Side-chain changes in a minibinder against a Bacteroidales protein

The target is a prohead serine protease domain-containing protein from Bacteroidales.

Target sequence: MPKEAIISTPRLNSYGARVLTEGIDLTQYQKNPVLLYMHRRGRKEDMPIGIMENVRVEGDTLYGTPKFDDDTEDERNISKKWERGTLRMLSAGLDIMEWSEDPTLLVAGQTRPTVTKSKLIEVSVVDIGANDDALQVGLYHEGKLLTLAAGEESDHLPLLNLTVHEEKTEQPPNNNIKKNMEKILLKLGLAPNATEDEAVAAITKLQEDKAAMTLARITDAVDTAIKEKRLTPDKKEKYIVLGKNVGLDTLNTLLDDMQPAQKPLDLVRPAGGGTAPTATLTWDKATPEQLADLRDNNREEYARLYKEYFGFAPKFN

Starting binder sequence: MSRKRRGGDPEDMREYREFFERMDRAIDKLYDWHDKNGSSPSVMDLFLDALIDMLLPLIDFLRDY

Predicted complex (target, then binder):
Amino acid sequence: MPKEAIISTPRLNSYGARVLTEGIDLTQYQKNPVLLYMHRRGRKEDMPIGIMENVRVEGDTLYGTPKFDDDTEDERNISKKWERGTLRMLSAGLDIMEWSEDPTLLVAGQTRPTVTKSKLIEVSVVDIGANDDALQVGLYHEGKLLTLAAGEESDHLPLLNLTVHEEKTEQPPNNNIKKNMEKILLKLGLAPNATEDEAVAAITKLQEDKAAMTLARITDAVDTAIKEKRLTPDKKEKYIVLGKNVGLDTLNTLLDDMQPAQKPLDLVRPAGGGTAPTATLTWDKATPEQLADLRDNNREEYARLYKEYFGFAPKFN
Amino acid sequence: MSRKRRGGDPEDMREYREFFERMDRAIDKLYDWHDKNGSSPSVMDLFLDALIDMLLPLIDFLRDY
């Protein structure tokens, strides 16, 4: 009688990762259920040694029944060793689609993420089992078998960023996120153990400081217009409220269109309308006053300088 | 919001590291620029605007990851 064997389980595997059985897509494999030896393929001497039958999930375990070809001496020898139990282990060949560092999916001793979605692309007979509880698997990325040494960095199946040797049983589930949050807290001028409420309060204070600076600029624009006789002093409060409602850029445009009661002949304003931006200015070479003028009066050029210098487009909110 | 999800996709993890490192450098450049230019009202206005613009999305990204 053909003997059914285990192809995959969600236990810790030879990569130091896990593969969720429920995430294995069997659809394509069932159309071409090749059985290989030691994950070898692509060469004439590494042709499939048979097929897998009755490939199915039962509980959390993937099963199948190997059916060996007998055309070559090597195939006959593998088949005999399988019958005797000298060869008795299968290894899933899985193309990684998705993985997760979610701590609820990790187990003790795991060093790489849990593969949550994968495609079964081959099943192999393997000669050496893993350690007691470690499962032999072949993990692929874009059709290439990953060969990773212990501790080797890989973008395709990265090492988990585990905080070293801490005896914290209540440690946060993802130490990468905590480390990154500590960097942000330091940039806010907070202690690395500051709470989320403290971070929100610090951001709220920054927003309040920004609003106060905006109000100061609005007030200065209105006061300048009063000194230049473009507004009467009794309209100060009205135009400050207007500036708060329409924004400083719009307020400046309105104030610039106003004529003084007596024209100041020694005030020279550049003929600014329609001036094309130049490509020679950069954020670092611009003065703060030039940058503020661009932000207020030429958002597209400001955004270009900002993005070139910081690497991200501004949001203007 | 382009790729915010629990870190279940290898491409998401690489994008996470690249995004954080770029944003971290951008914030450092902003502080360096601020230090070079002092504390005039124009400098403080530009600094606070850019800092808030950078910090809010970065915090949201890290919390969603």

All structures and binding effects here are computed rather than measured, and the predictions may be mistaken.

The starting binder is our first working design. We begin by changing its Ala50, which rests against target Tyr306 from the second helix, to Ser. This is predicted to impair binding, so Ala50 stays. The serine finds no lasting partner and the binder shifts. A hydroxyl may be a poor fit where a methyl group met an aromatic ring.

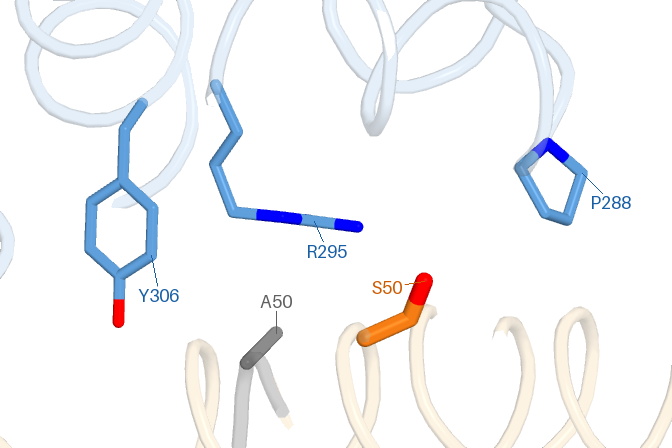
Binder Ala50 to Ser, with the old side chain in gray, the new one in orange, and target Pro288, Arg295 and Tyr306 in blue. Dashes in these pictures mark polar contacts in a single prediction; the text goes by what most predictions agree on, which may be fewer bonds.

The next design changes binder Asp9, a loop residue with no stable target contact, to His. Predicted binding remains comparable, and the change is not kept. Histidine makes no lasting contact either, which may explain why the charge here matters little.

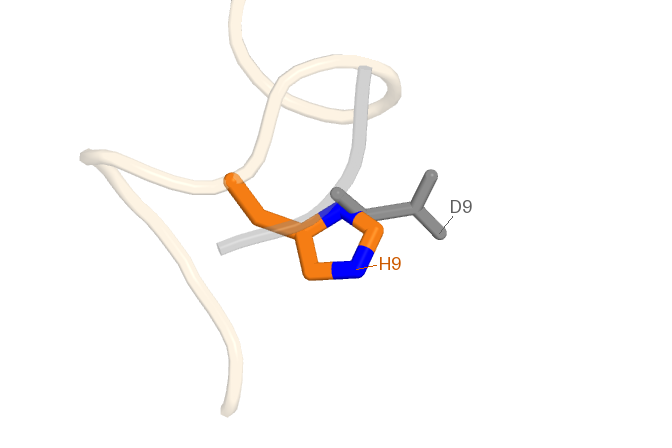
Binder Asp9 to His, with the old binder overlaid on the new pose and no target residue close enough to show.

Two binder changes now come together, Asp9 to Ser and Ile52 to Phe. Ile52, in the second helix, lies against target Leu206 and Gln207. Relative to the working design, the pair makes the predicted interaction weaker, and both are dropped. The variant cannot be placed reliably on the target. Crowding by the larger ring is plausible, but neither change is tested alone.

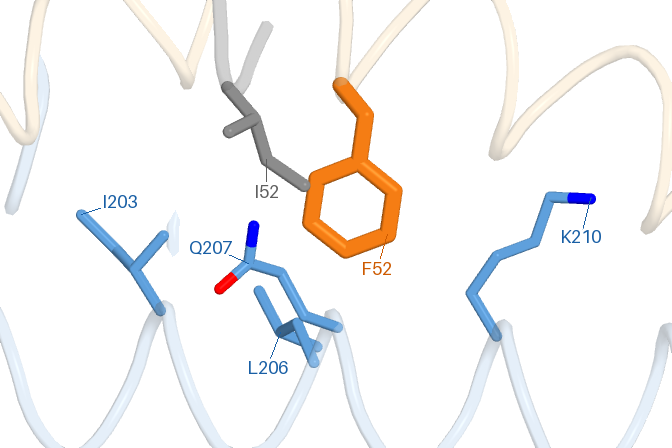
Binder Ile52 to Phe, with target Ile203, Leu206, Gln207 and Lys210.

In the binder's first helix, Ala26 to Phe is paired with Lys36 to His. Ala26 sits against target Phe310 and Phe312, while Lys36 only grazes target Asp284. This variant is predicted to bind far less strongly than the working design, which stands. The variant's position on the target is uncertain. A further ring may not fit beside the two target phenylalanines, although His36 could also contribute.

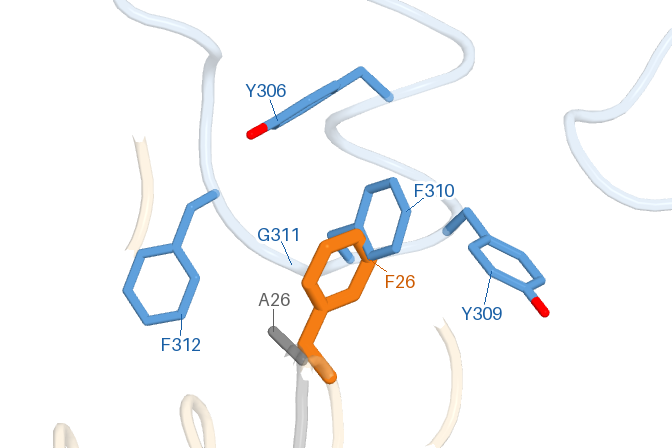
Binder Ala26 to Phe, overlaid on the earlier pose, with target Tyr306, Tyr309, Phe310, Gly311 and Phe312.

Binder Pro41, early in the second helix and just brushing target Met213, changes to Lys. The binder bearing Lys41 is expected to engage the target about as tightly as the working design does, so proline stays. The lysine meets target Met213 and Arg217 and forms a salt bridge with target Asp220. However, the binder shifts and its first helix trades several contacts, perhaps cancelling the gain.

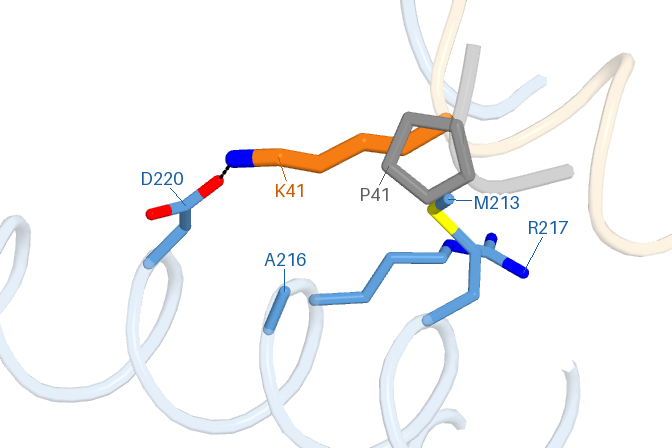
Binder Pro41 to Lys, with target Met213, Ala216, Arg217 and Asp220.

Binder Arg22, which leans on target Phe312 from the first helix, changes to Glu. This is predicted to make a tighter binder, and the variant becomes the working design. Glu22 hardly reaches Phe312, but the binder repositions and its Met54 now meets that ring. The benefit may come from this rearrangement, since the glutamate's own contacts do not explain it.

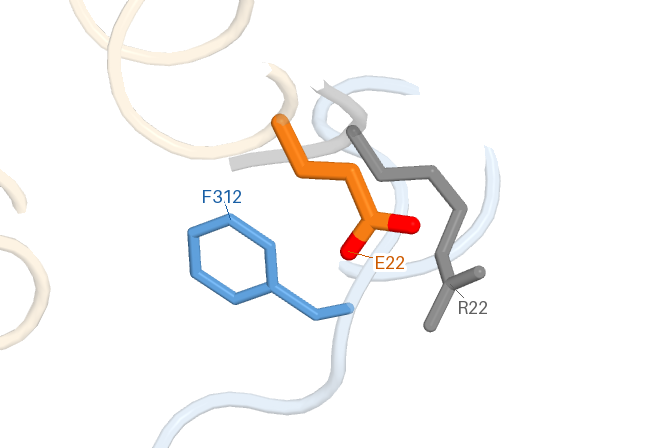
Binder Arg22 to Glu, with target Phe312.

With Glu22 in place, binder Gly7, a loop residue without a regular target partner, changes to Asp. This is expected to impair binding and is set aside. Asp7 also has no partner. The pose moves, with binder Asp53 gaining a hydrogen bond to target Asn317 and binder Leu48 leaving target Asp209. Glycine's flexibility may matter, but the contacts give no clear cause.

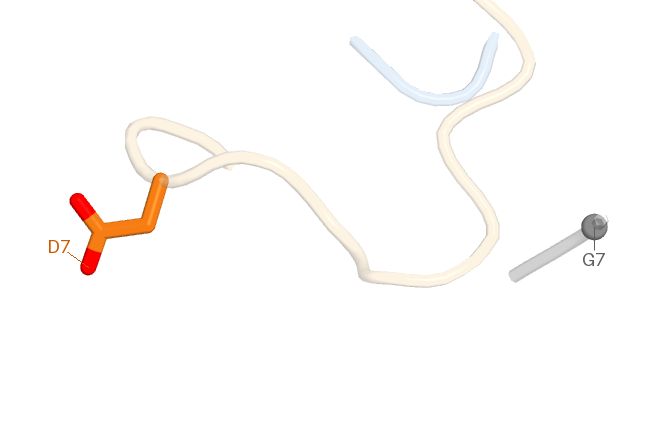
Binder Gly7 to Asp, with the old binder overlaid on the new pose and no target residue near enough to draw.

At the binder's C-terminus, Tyr65, in marginal contact with target Ile177, changes to Trp. Modelled binding deteriorates, so tyrosine stays. The tryptophan does settle against Ile177, but the binder shifts as well. Accommodating the larger ring may cost more than the contact returns.

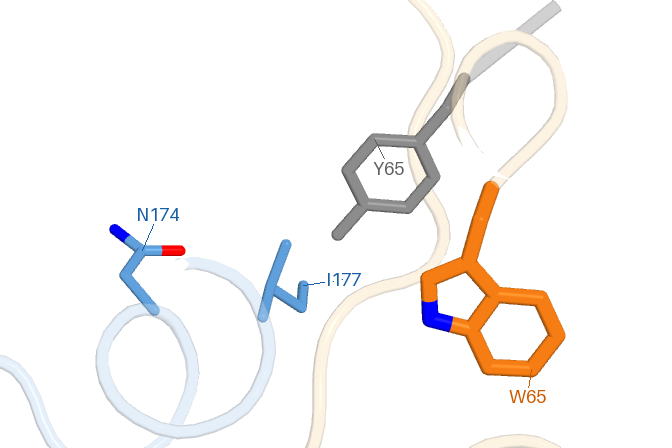
Binder Tyr65 to Trp, with target Asn174 and Ile177.

Binder Asp49, in the second helix, forms salt bridges with target Lys210 and Arg295, and here changes to Glu. Relative to the working design, this makes the computed interaction far weaker, and Asp49 is retained. No dependable bound arrangement emerges. Because glutamate keeps the charge and adds only a methylene, the site probably requires aspartate's shorter reach.

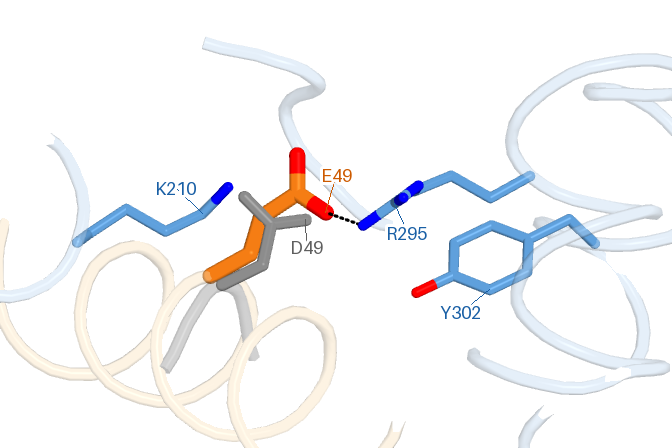
Binder Asp49 to Glu, with target Lys210, Arg295 and Tyr302.

The next design combines Asp45 to Met and Pro57 to Tyr in the binder's second helix. Asp45 forms salt bridges with target Lys210, Arg217 and Arg295, while Pro57 skims target Lys315. The variant is predicted to bind more strongly than the working design, and both changes carry forward.

In a shifted pose, Met45 lies against target Lys210 and Met213. Tyr57 contacts target Phe312 and Lys315 and hydrogen bonds to the backbone of target Ala313. The new packing may outweigh the lost salt bridges, and removing a proline may steady the helix, but the two contributions cannot be separated.

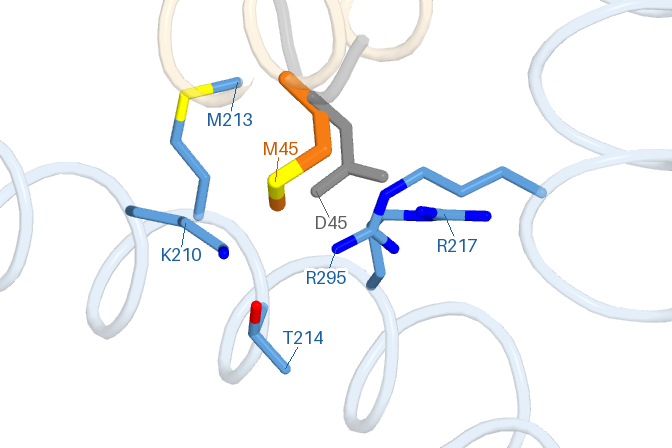
Binder Asp45 to Met, with target Lys210, Met213, Thr214, Arg217 and Arg295.

Binder Phe19, in the first helix and against target Phe312, changes to Leu. This is expected to give a looser binder than the working design, so Phe19 remains. Leucine holds no stable contact, and as the binder moves, its Met13, Phe20 and Met23 lose target Ile177, Met181 and Ile184, respectively. The aromatic ring may help seat the whole helix.

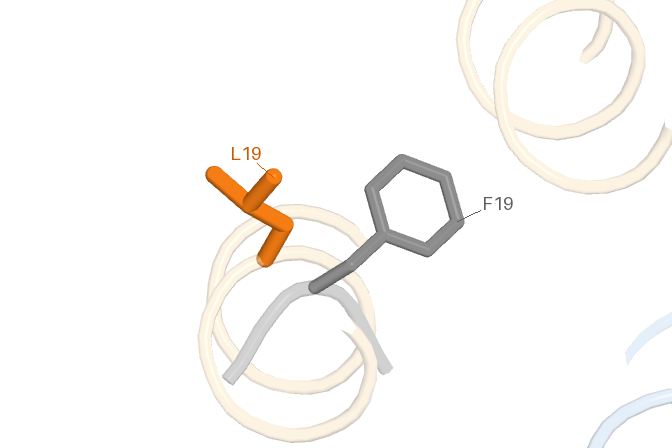
Binder Phe19 to Leu, with the old binder overlaid on the new pose and no target residue within drawing range.

Binder Leu51, which touches target Leu206 from the second helix, changes to Ile. This makes no real difference to predicted binding and is not adopted. Isoleucine keeps the same contact, suggesting that either hydrophobic shape serves here.

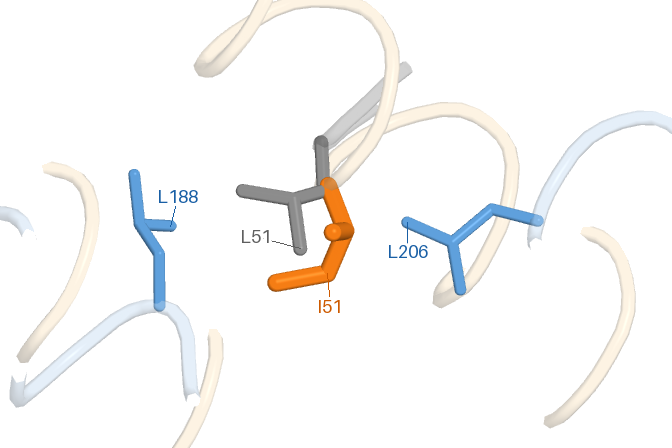
Binder Leu51 to Ile, with target Leu188 and Leu206.

Binder Asp24, in the first helix, changes to Gln. The aspartate forms salt bridges with target Lys183 and Lys187 and touches target Ile184. Predicted binding deteriorates, and the working design stands. Gln24 only grazes target Asn180, and binder Met23 and Ile27 lose some packing as the pose shifts. A neutral amide presumably cannot replace the charge that attracted the lysines.

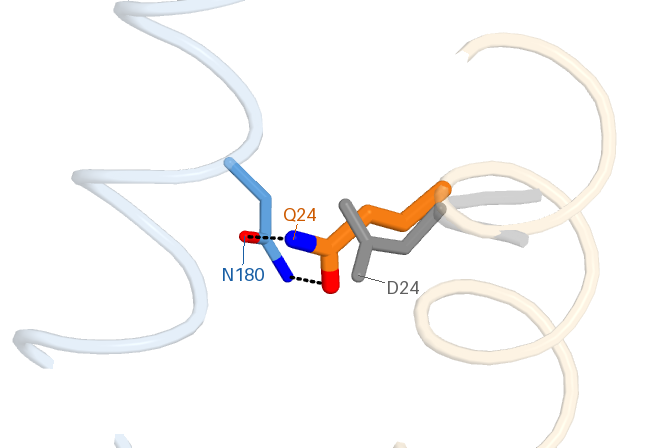
Binder Asp24 to Gln, with the old binder overlaid on the new pose and target Asn180 shown.

Binder Ser42, near the start of the second helix and against target Pro288, changes to Val. Relative to the working design, this makes the predicted interaction with the target stronger, and the change is kept. Valine retains Pro288 and also reaches target Arg217. Binder Pro41 meets target Ala216, although binder Met45 leaves target Lys210 and Met213. Valine's nonpolar branches plausibly suit the ring of Pro288 and the hydrocarbon stem of Arg217.

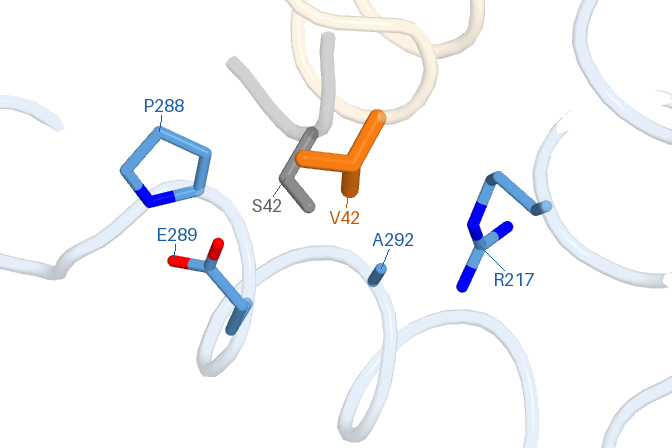
Binder Ser42 to Val, with target Arg217, Pro288, Glu289 and Ala292.

The best design of the series carries Arg22 to Glu, Ser42 to Val, Asp45 to Met and Pro57 to Tyr. It is predicted to bind far better than the start, with a confidently modelled interface.

Its sequence is: MSRKRRGGDPEDMREYREFFEEMDRAIDKLYDWHDKNGSSPVVMMLFLDALIDMLLYLIDFLRDY

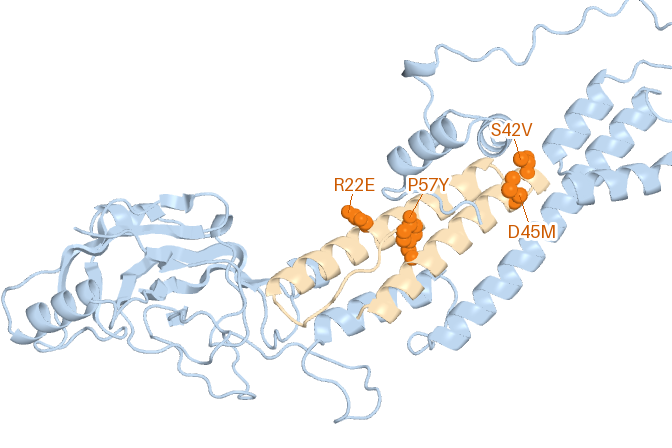
The whole final complex, with the target in pale blue, the binder in pale orange and the side chains that differ from the start as orange spheres.

Against this target, the predictions favor two helices with closely fitted nonpolar side chains. Around target Tyr306, Phe310 and Phe312, they favor small Ala50 and aromatic Phe19 on the binder, with Glu over Arg at 22 and, less certainly, Ala at 26. Binder Val42 suits target Pro288 and Arg217. Target Leu206 accepts Leu or Ile at binder position 51, alongside Ile52. Binder Met45 and Tyr57 are supported only as a pair.

The predictions also favor acidic residues at particular sites: binder Asp24 facing target Lys183 and Lys187, and binder Asp49 facing target Lys210 and Arg295. They argue against neutralizing the former, lengthening the latter, or giving the binder Ser50, Asp7 or Trp65. Phenylalanine at binder positions 26 and 52 is suspect too, though each appears only alongside another change.